# Nanobody substitutions against a Duganella HPt domain-containing protein

Target, an HPt domain-containing protein from Duganella (possibly just one domain): MSTAIYQAIDPAVLMRLAGDRSTFRVLAQTFMEHAPELFRQLVSALQRGDYAAIGRLSHSLKGMTTLVGADRLTAQLQALEVAARSQQPAETPELGRLFMQVLTEVTASVEDDSIAA

Starting binder, a 126-residue nanobody: QVQLQESGGGLVMTGGSLRLSCAVSGRTLRILAMAWFRQAPGKEREFVSGMNLVLEETYSADSVKDRFTISRDKTKNTVYLQMNSLKPEDTAVYYCAASRGYNYDAKDRPSLYRYWGQGTQVTVSS

Folding the sequences together gives this model.
Amino acid sequence: MSTAIYQAIDPAVLMRLAGDRSTFRVLAQTFMEHAPELFRQLVSALQRGDYAAIGRLSHSLKGMTTLVGADRLTAQLQALEVAARSQQPAETPELGRLFMQVLTEVTASVEDDSIAA
Amino acid sequence: QVQLQESGGGLVMTGGSLRLSCAVSGRTLRILAMAWFRQAPGKEREFVSGMNLVLEETYSADSVKDRFTISRDKTKNTVYLQMNSLKPEDTAVYYCAASRGYNYDAKDRPSLYRYWGQGTQVTVSS
């Protein structure tokens, strides 16, 4: 089963989609290349109180976090999306910490040969 | 794959300023954090200042937070340490360090950082 090294993501979720190690690396690298920019834009939208942008960016990022099995971050993004659609603020004191943990673990998974199909 | 090269060290008088640079080569997308550490003779390497490169958050040790500032230039893949109001106790070899991971609870610990430069000497005279 997964080791303690993966606590914010579930690489088995991505491996089931990928089917092999080579495809897994490509999909994980795609996350590493695109998710940070979406998250930075989300943080900026949160700081401005731009609910339309918060909703769109939370939705887009949630699609990526689901693929890497990041269940806790996915749940927080869902809550942000719901709150933004009702034009209400949401408390996200741990969002940055959780995103960085997810990103750290995805980055480690690219070089982790123990993840097998 | 990731290489770090420090520059800008030297001799400076008490109260002076110095700017250290750390040039980063390789794939910067995989680097999530960078930091400066220092080591004086006979002492353990200690954290000085660091940066979360993804969220652009900075943090510094209490002993330097009012005097030292970390920054970066994305166009040059370079991280800087601006050191102002220098004191003799700042004399040390300064190391640039980088990590492919980030942990808010360990951001000031050498064990977080996998890549290290060779160091640059800073000497503050009375």

Numbering runs sequentially along each chain, not by an antibody scheme. All structures and effects on binding here come from computation, not experiment.

The site lies on the target's helices. Initially, binder Leu32 (CDR1), Asn52, Val54 and Leu55 (CDR2), and Tyr102 and Tyr104 (CDR3) gather around target Met100, with some reaching target Phe39 or Leu103. Binder Arg30 rests on target Met32, while binder Arg100 and Asp105 form salt bridges with target Glu111 and Arg97, respectively.

Each candidate modifies the baseline, the best design so far. Residues below are the binder's unless marked as the target's.

1. If threonine goes in place of Val54 and phenylalanine in place of Leu55, predicted binding drops sharply. Both original CDR2 residues touch target Met100, with Val54 also reaching target Leu103 and Leu55 target Phe39. The candidate has no reliable docking position. A hydroxyl may suit this greasy patch poorly, or the ring may crowd it.

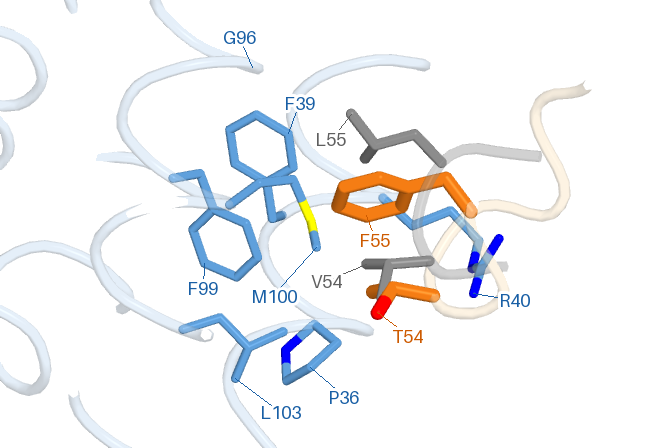
Thr54 and Phe55 near target Phe39, Met100 and Leu103, with old side chains gray, new ones orange and target residues blue. Dashes in these pictures mark polar contacts in a single prediction; the text counts only contacts that most of the models share.

2. Relative to the baseline, isoleucine in place of Leu32 with threonine in place of Gly101 is predicted to bind worse. Ile32 still meets target Met100 and Leu103, and Thr101 presses against target Thr104, which glycine only grazed. However, Val54 trades target Leu103 for target Pro36 and Phe99, and Lys74 approaches target Arg40. The shift and the adjacent positive charges may outweigh the added packing.

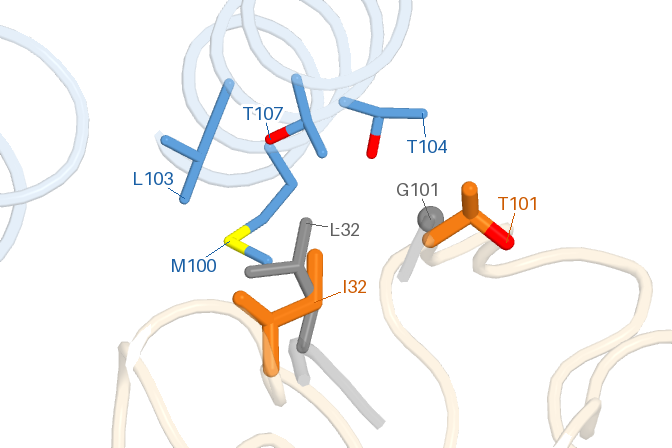
Ile32 and Thr101 beside target Met100, Leu103 and Thr104.

3. This candidate, carrying histidine in place of Arg30 and tyrosine in place of Asn52, falls far below the baseline in predicted binding. Arg30 lay against target Met32 and Asn52 against target Met100; now the placement is uncertain. Tyrosine may be too large for the cluster around target Met100, though histidine could also contribute.

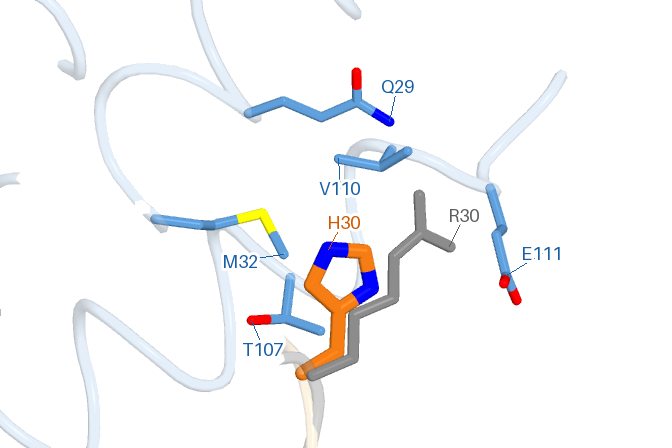
His30 near target Gln29 and Met32.

4. With serine in place of Leu32 and phenylalanine in place of Tyr104, modelled binding falls steeply. No dependable complex emerges. Phenylalanine retains the ring that covered target Gly96, Arg97 and Met100, whereas serine gives up most of the hydrocarbon that met target Met100 and Leu103, making it the likelier culprit.

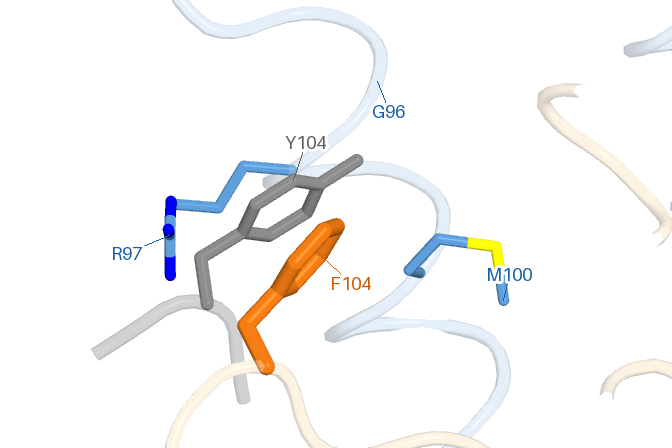
Phe104 beside target Gly96, Arg97 and Met100.

5. Compared with the baseline, proline in place of Arg30 with tyrosine in place of Asp108 is expected to bind better. Pro30 keeps the contact with target Met32, and neighbouring Leu29 now reaches target Glu111. Position 108 has no lasting target contact either way. Proline may stiffen CDR1 in a useful shape, although its effect is not isolated. Both substitutions enter the baseline.

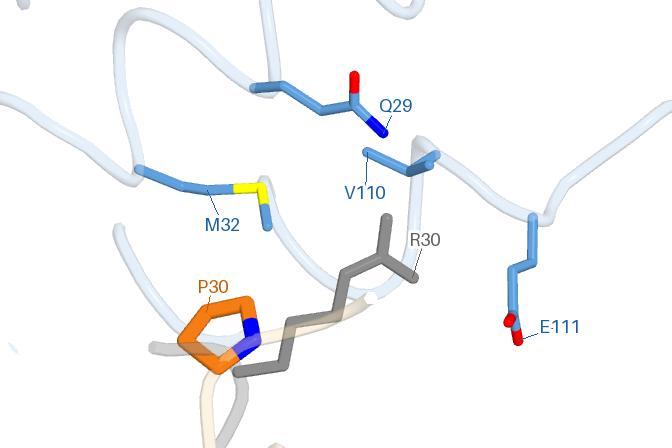
Pro30 near target Met32, Val110 and Glu111.

6. A candidate with threonine in place of Leu55 and lysine in place of Arg100 trails the baseline badly in predicted binding. Lys100 preserves the salt bridge to target Glu111. The shorter, more polar Thr55 still touches target Phe39 but loses target Met100, suggesting that leucine matters because it spans both.

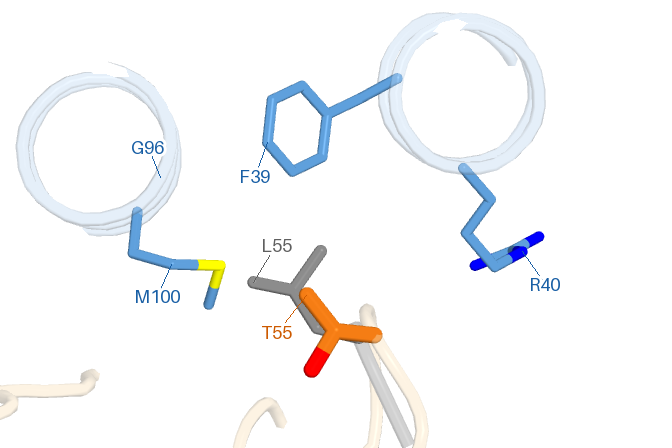
Thr55 near target Phe39 and Met100.

7. If isoleucine goes in place of Leu32 and phenylalanine in place of Tyr104, computed binding goes down. Ile32 holds target Leu103 but loses target Met100, while Phe104 keeps target Arg97 and Met100 and adds target Gly96. Asn52 also leaves target Met100, and Leu29 leaves target Glu111. Both Ile32 candidates fare worse, so branching near the backbone may disturb the fit.

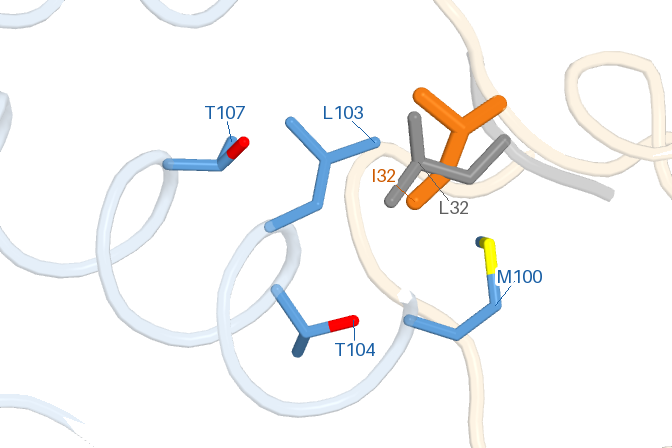
Ile32 near target Met100 and Leu103.

8. Against the baseline, asparagine in place of Leu29 with valine in place of Leu55 is predicted to bind far worse. The leucines touched target Glu111 and the target's Phe39 and Met100, respectively; their replacements leave the binding position unresolved. Valine is nonpolar but, like threonine, may be too short, while asparagine makes CDR1 more polar.

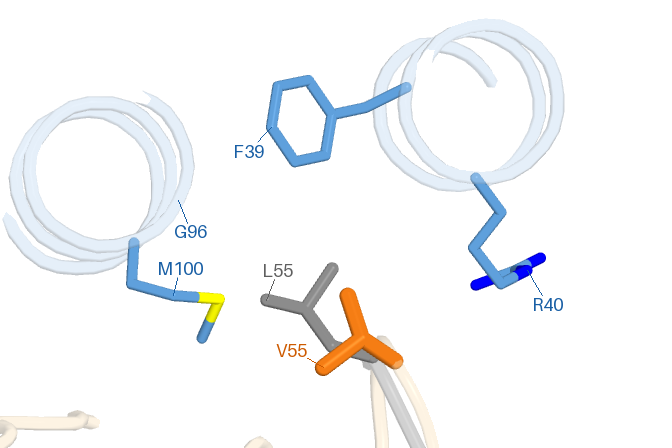
Val55, overlaid on the baseline's pose, near target Phe39 and Met100.

9. The binder carrying aspartate in place of Leu55 and arginine in place of Asp105 greatly underperforms the baseline in modelled binding. It finds no convincing placement. Asp55 would put a charge against the target's nonpolar Phe39 and Met100, and Arg105 would turn the salt bridge with target Arg97 into a repulsion. Either could suffice.

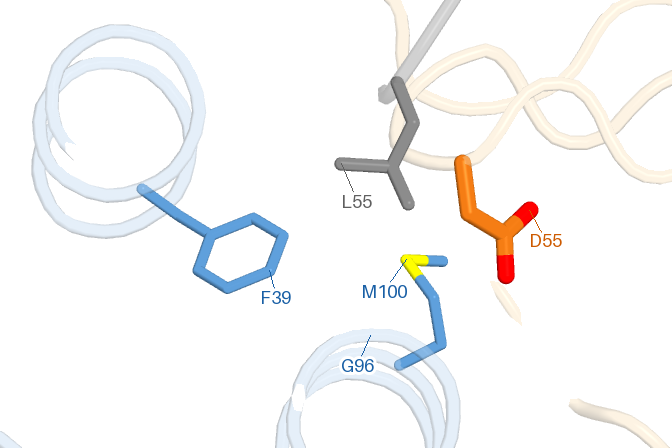
Asp55 near target Phe39, Gly96 and Met100.

10. When phenylalanine goes in place of Tyr102 and threonine in place of Ala106, predicted binding goes up. Phe102 keeps both the packing on target Met100 and the backbone hydrogen bond to target Thr104, neither of which needs tyrosine's hydroxyl. Position 106 makes no steady target contact before or after. The unchanged contacts leave the gain unexplained. Both substitutions are carried forward.

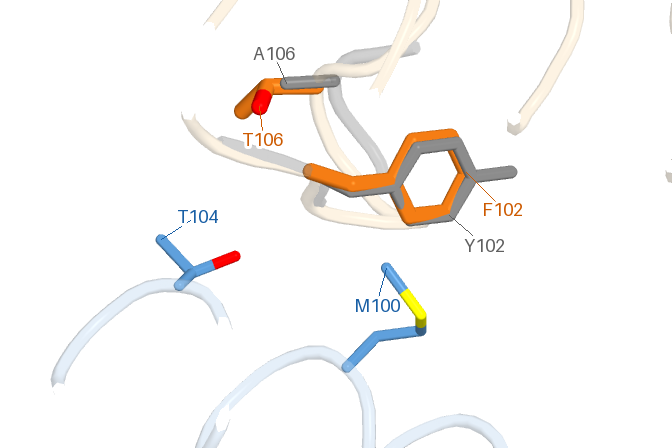
Phe102 and Thr106, with target Met100 and Thr104.

11. Relative to the baseline, tyrosine in place of Phe102 with tyrosine in place of Lys107 is expected to bind worse. The restored Tyr102 makes the same contacts with target Met100 and Thr104, and neither residue at 107 engages the target consistently. This fits a preference for the less polar ring at 102, but Tyr107 could be responsible.

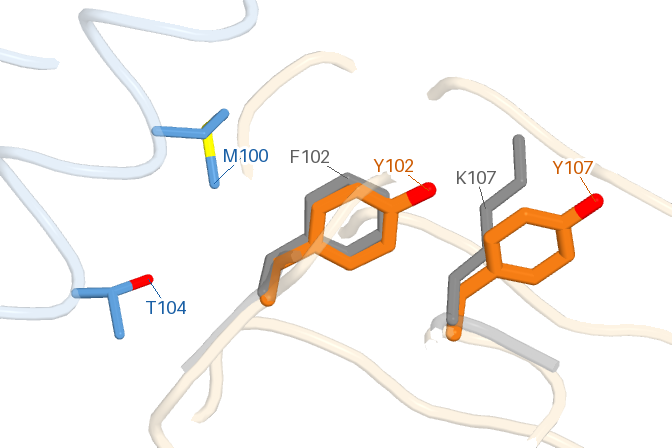
Tyr102 and Tyr107, with target Met100 and Thr104.

12. This candidate, with phenylalanine in place of Leu55 and aspartate in place of Gly101, lags far behind the baseline in computed binding. As with the earlier Phe55 candidate, its docking is uncertain. The ring may not fit leucine's space against target Phe39 and Met100, and Asp101 adds bulk and charge where glycine just brushed target Thr104.

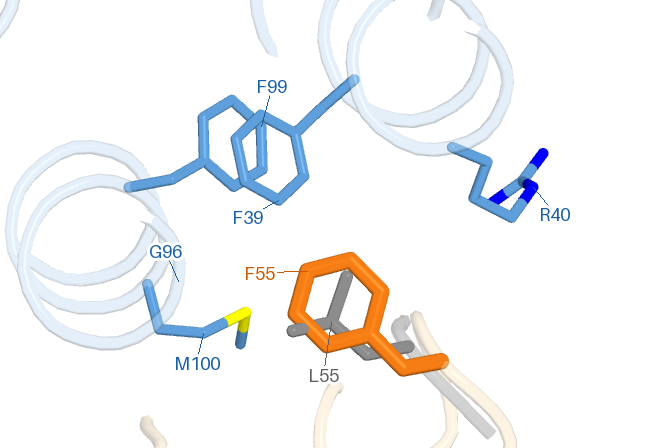
Phe55 near target Phe39, Phe99 and Met100.

13. If aspartate goes in place of Glu56 and also in place of Asn103, predicted binding stays roughly flat. Neither the CDR2 position nor the CDR3 position touches the target steadily, before or after, which probably explains the tolerance. The baseline is unchanged.

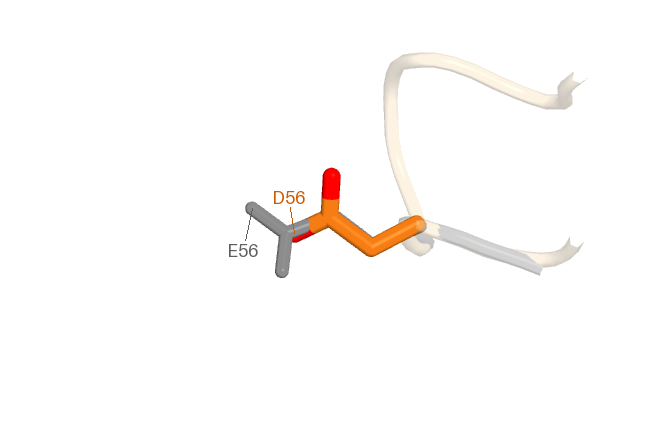
Asp56, with no target residue close enough to draw.

14. Compared with the baseline, histidine in place of Arg100 with aspartate in place of Asn103 is predicted to bind better. His100 gives up the salt bridge to target Glu111 and only skims target Thr107, while Leu29 gains packing on that threonine. The shorter side chain may let CDR1 settle closer. Asp103 makes no steady contact and was part of the previous neutral pair, so histidine is the likelier cause. Both join the baseline.

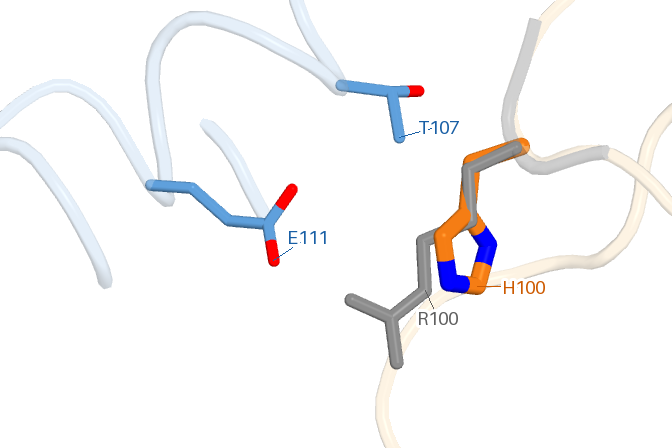
His100 near target Thr107 and Glu111.

15. Carrying phenylalanine in place of Leu29 and threonine in place of Arg114, the binder falls well short of the baseline in modelled binding. In the baseline, Leu29 lies across target Thr107, Val110 and Glu111, and Arg114 of CDR3 forms a salt bridge with that glutamate. The candidate yields no trustworthy complex. Threonine cannot supply the charge, and phenylalanine may be too bulky.

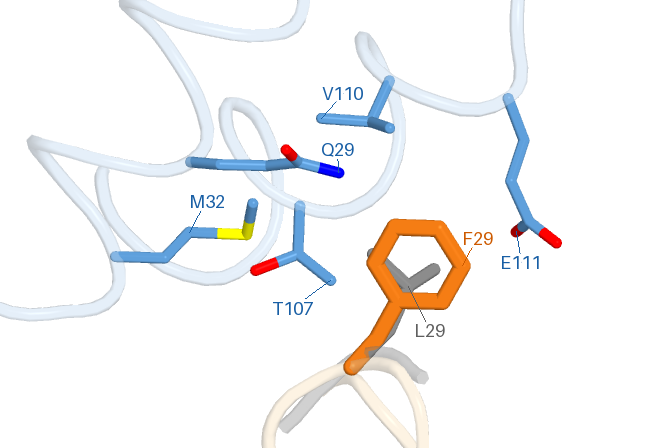
Phe29, overlaid on the baseline's pose, near target Thr107, Val110 and Glu111.

16. With histidine in place of Leu29 and glutamate in place of Asp103, expected binding drops sharply. The placement becomes unreliable even though Arg114 remains. Since Asp103 has no steady target contact and glutamate keeps its charge, suspicion falls on His29, a polar ring where leucine met target Thr107, Val110 and Glu111.

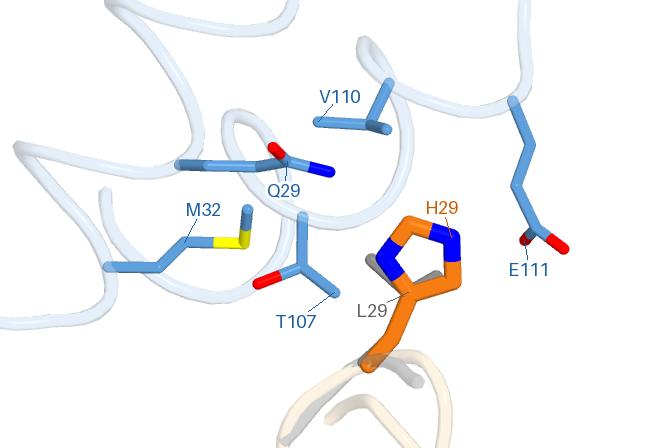
His29, overlaid on the baseline's pose, near target Thr107, Val110 and Glu111.

17. Relative to the baseline, aspartate in place of Leu29 with tyrosine in place of Arg114 is predicted to bind far worse. No clear binding position emerges. Aspartate would replace leucine's packing with a negative charge beside target Glu111, just as tyrosine removes the positive charge paired with it.

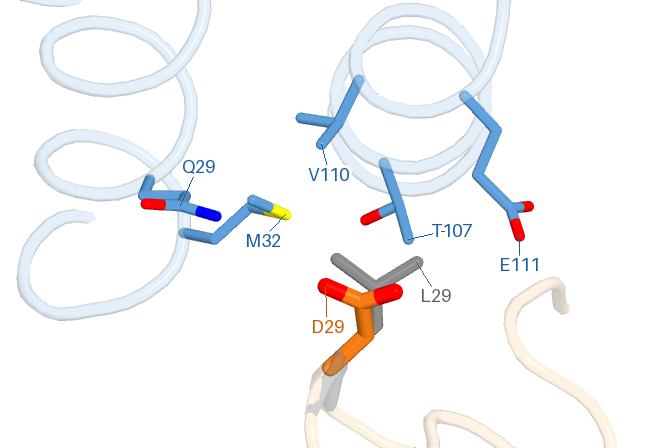
Asp29, overlaid on the baseline's pose, near target Val110 and Glu111.

18. A candidate with tryptophan in place of both Asn52 and Leu55 greatly underperforms the baseline in predicted binding. It cannot be placed with confidence. Both original residues touch target Met100, and Leu55 also meets target Phe39, so two large indole rings probably overfill the space.

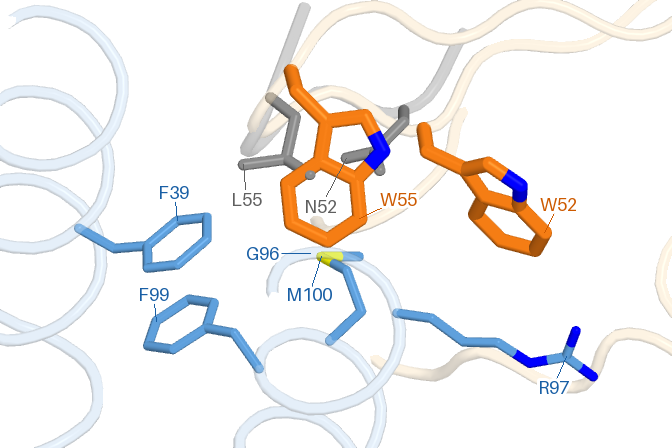
Trp52 and Trp55 near target Phe39, Phe99 and Met100.

The best design overall is candidate 14, which differs from the start by Pro30, His100, Phe102, Asp103, Thr106 and Tyr108. It has a confidently modelled interface and is predicted to bind far better than the starting nanobody.

Final binder: QVQLQESGGGLVMTGGSLRLSCAVSGRTLPILAMAWFRQAPGKEREFVSGMNLVLEETYSADSVKDRFTISRDKTKNTVYLQMNSLKPEDTAVYYCAASHGFDYDTKYRPSLYRYWGQGTQVTVSS

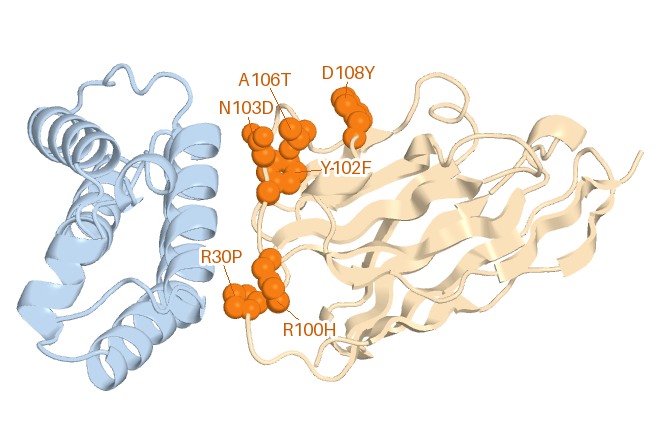
The final complex, with the target pale blue, the binder pale orange and side chains that differ from the start as orange spheres.

## What this target wants from a binder

Substitutions came in pairs, so preferences at single positions are inferences. The predictions favor a closely fitted, largely nonpolar cluster around target Met100. Leu55 spans that methionine and target Phe39, and every candidate replacing it, whether with a shorter, aromatic or charged residue, fares far worse. Compact Asn52 and Val54 flank it, with Val54 also making a backbone hydrogen bond to target Arg40. Leu32 covers target Leu103. The rings of Phe102 and Tyr104 complete the cluster, and the former makes a backbone hydrogen bond to target Thr104.

Beside this cluster, the predictions favor aliphatic Leu29 against target Thr107, Val110 and Glu111, and Pro30 against target Met32. They also favor keeping two salt bridges, Asp105 to target Arg97 and Arg114 to target Glu111, while position 100 needs no such bridge and accommodates histidine.

The changes to avoid, by these predictions, are large rings at 52 or 55, polar or aromatic residues at 29, serine or isoleucine at 32, threonine or aspartate at 101, and like charges facing target Arg40, Arg97 or Glu111.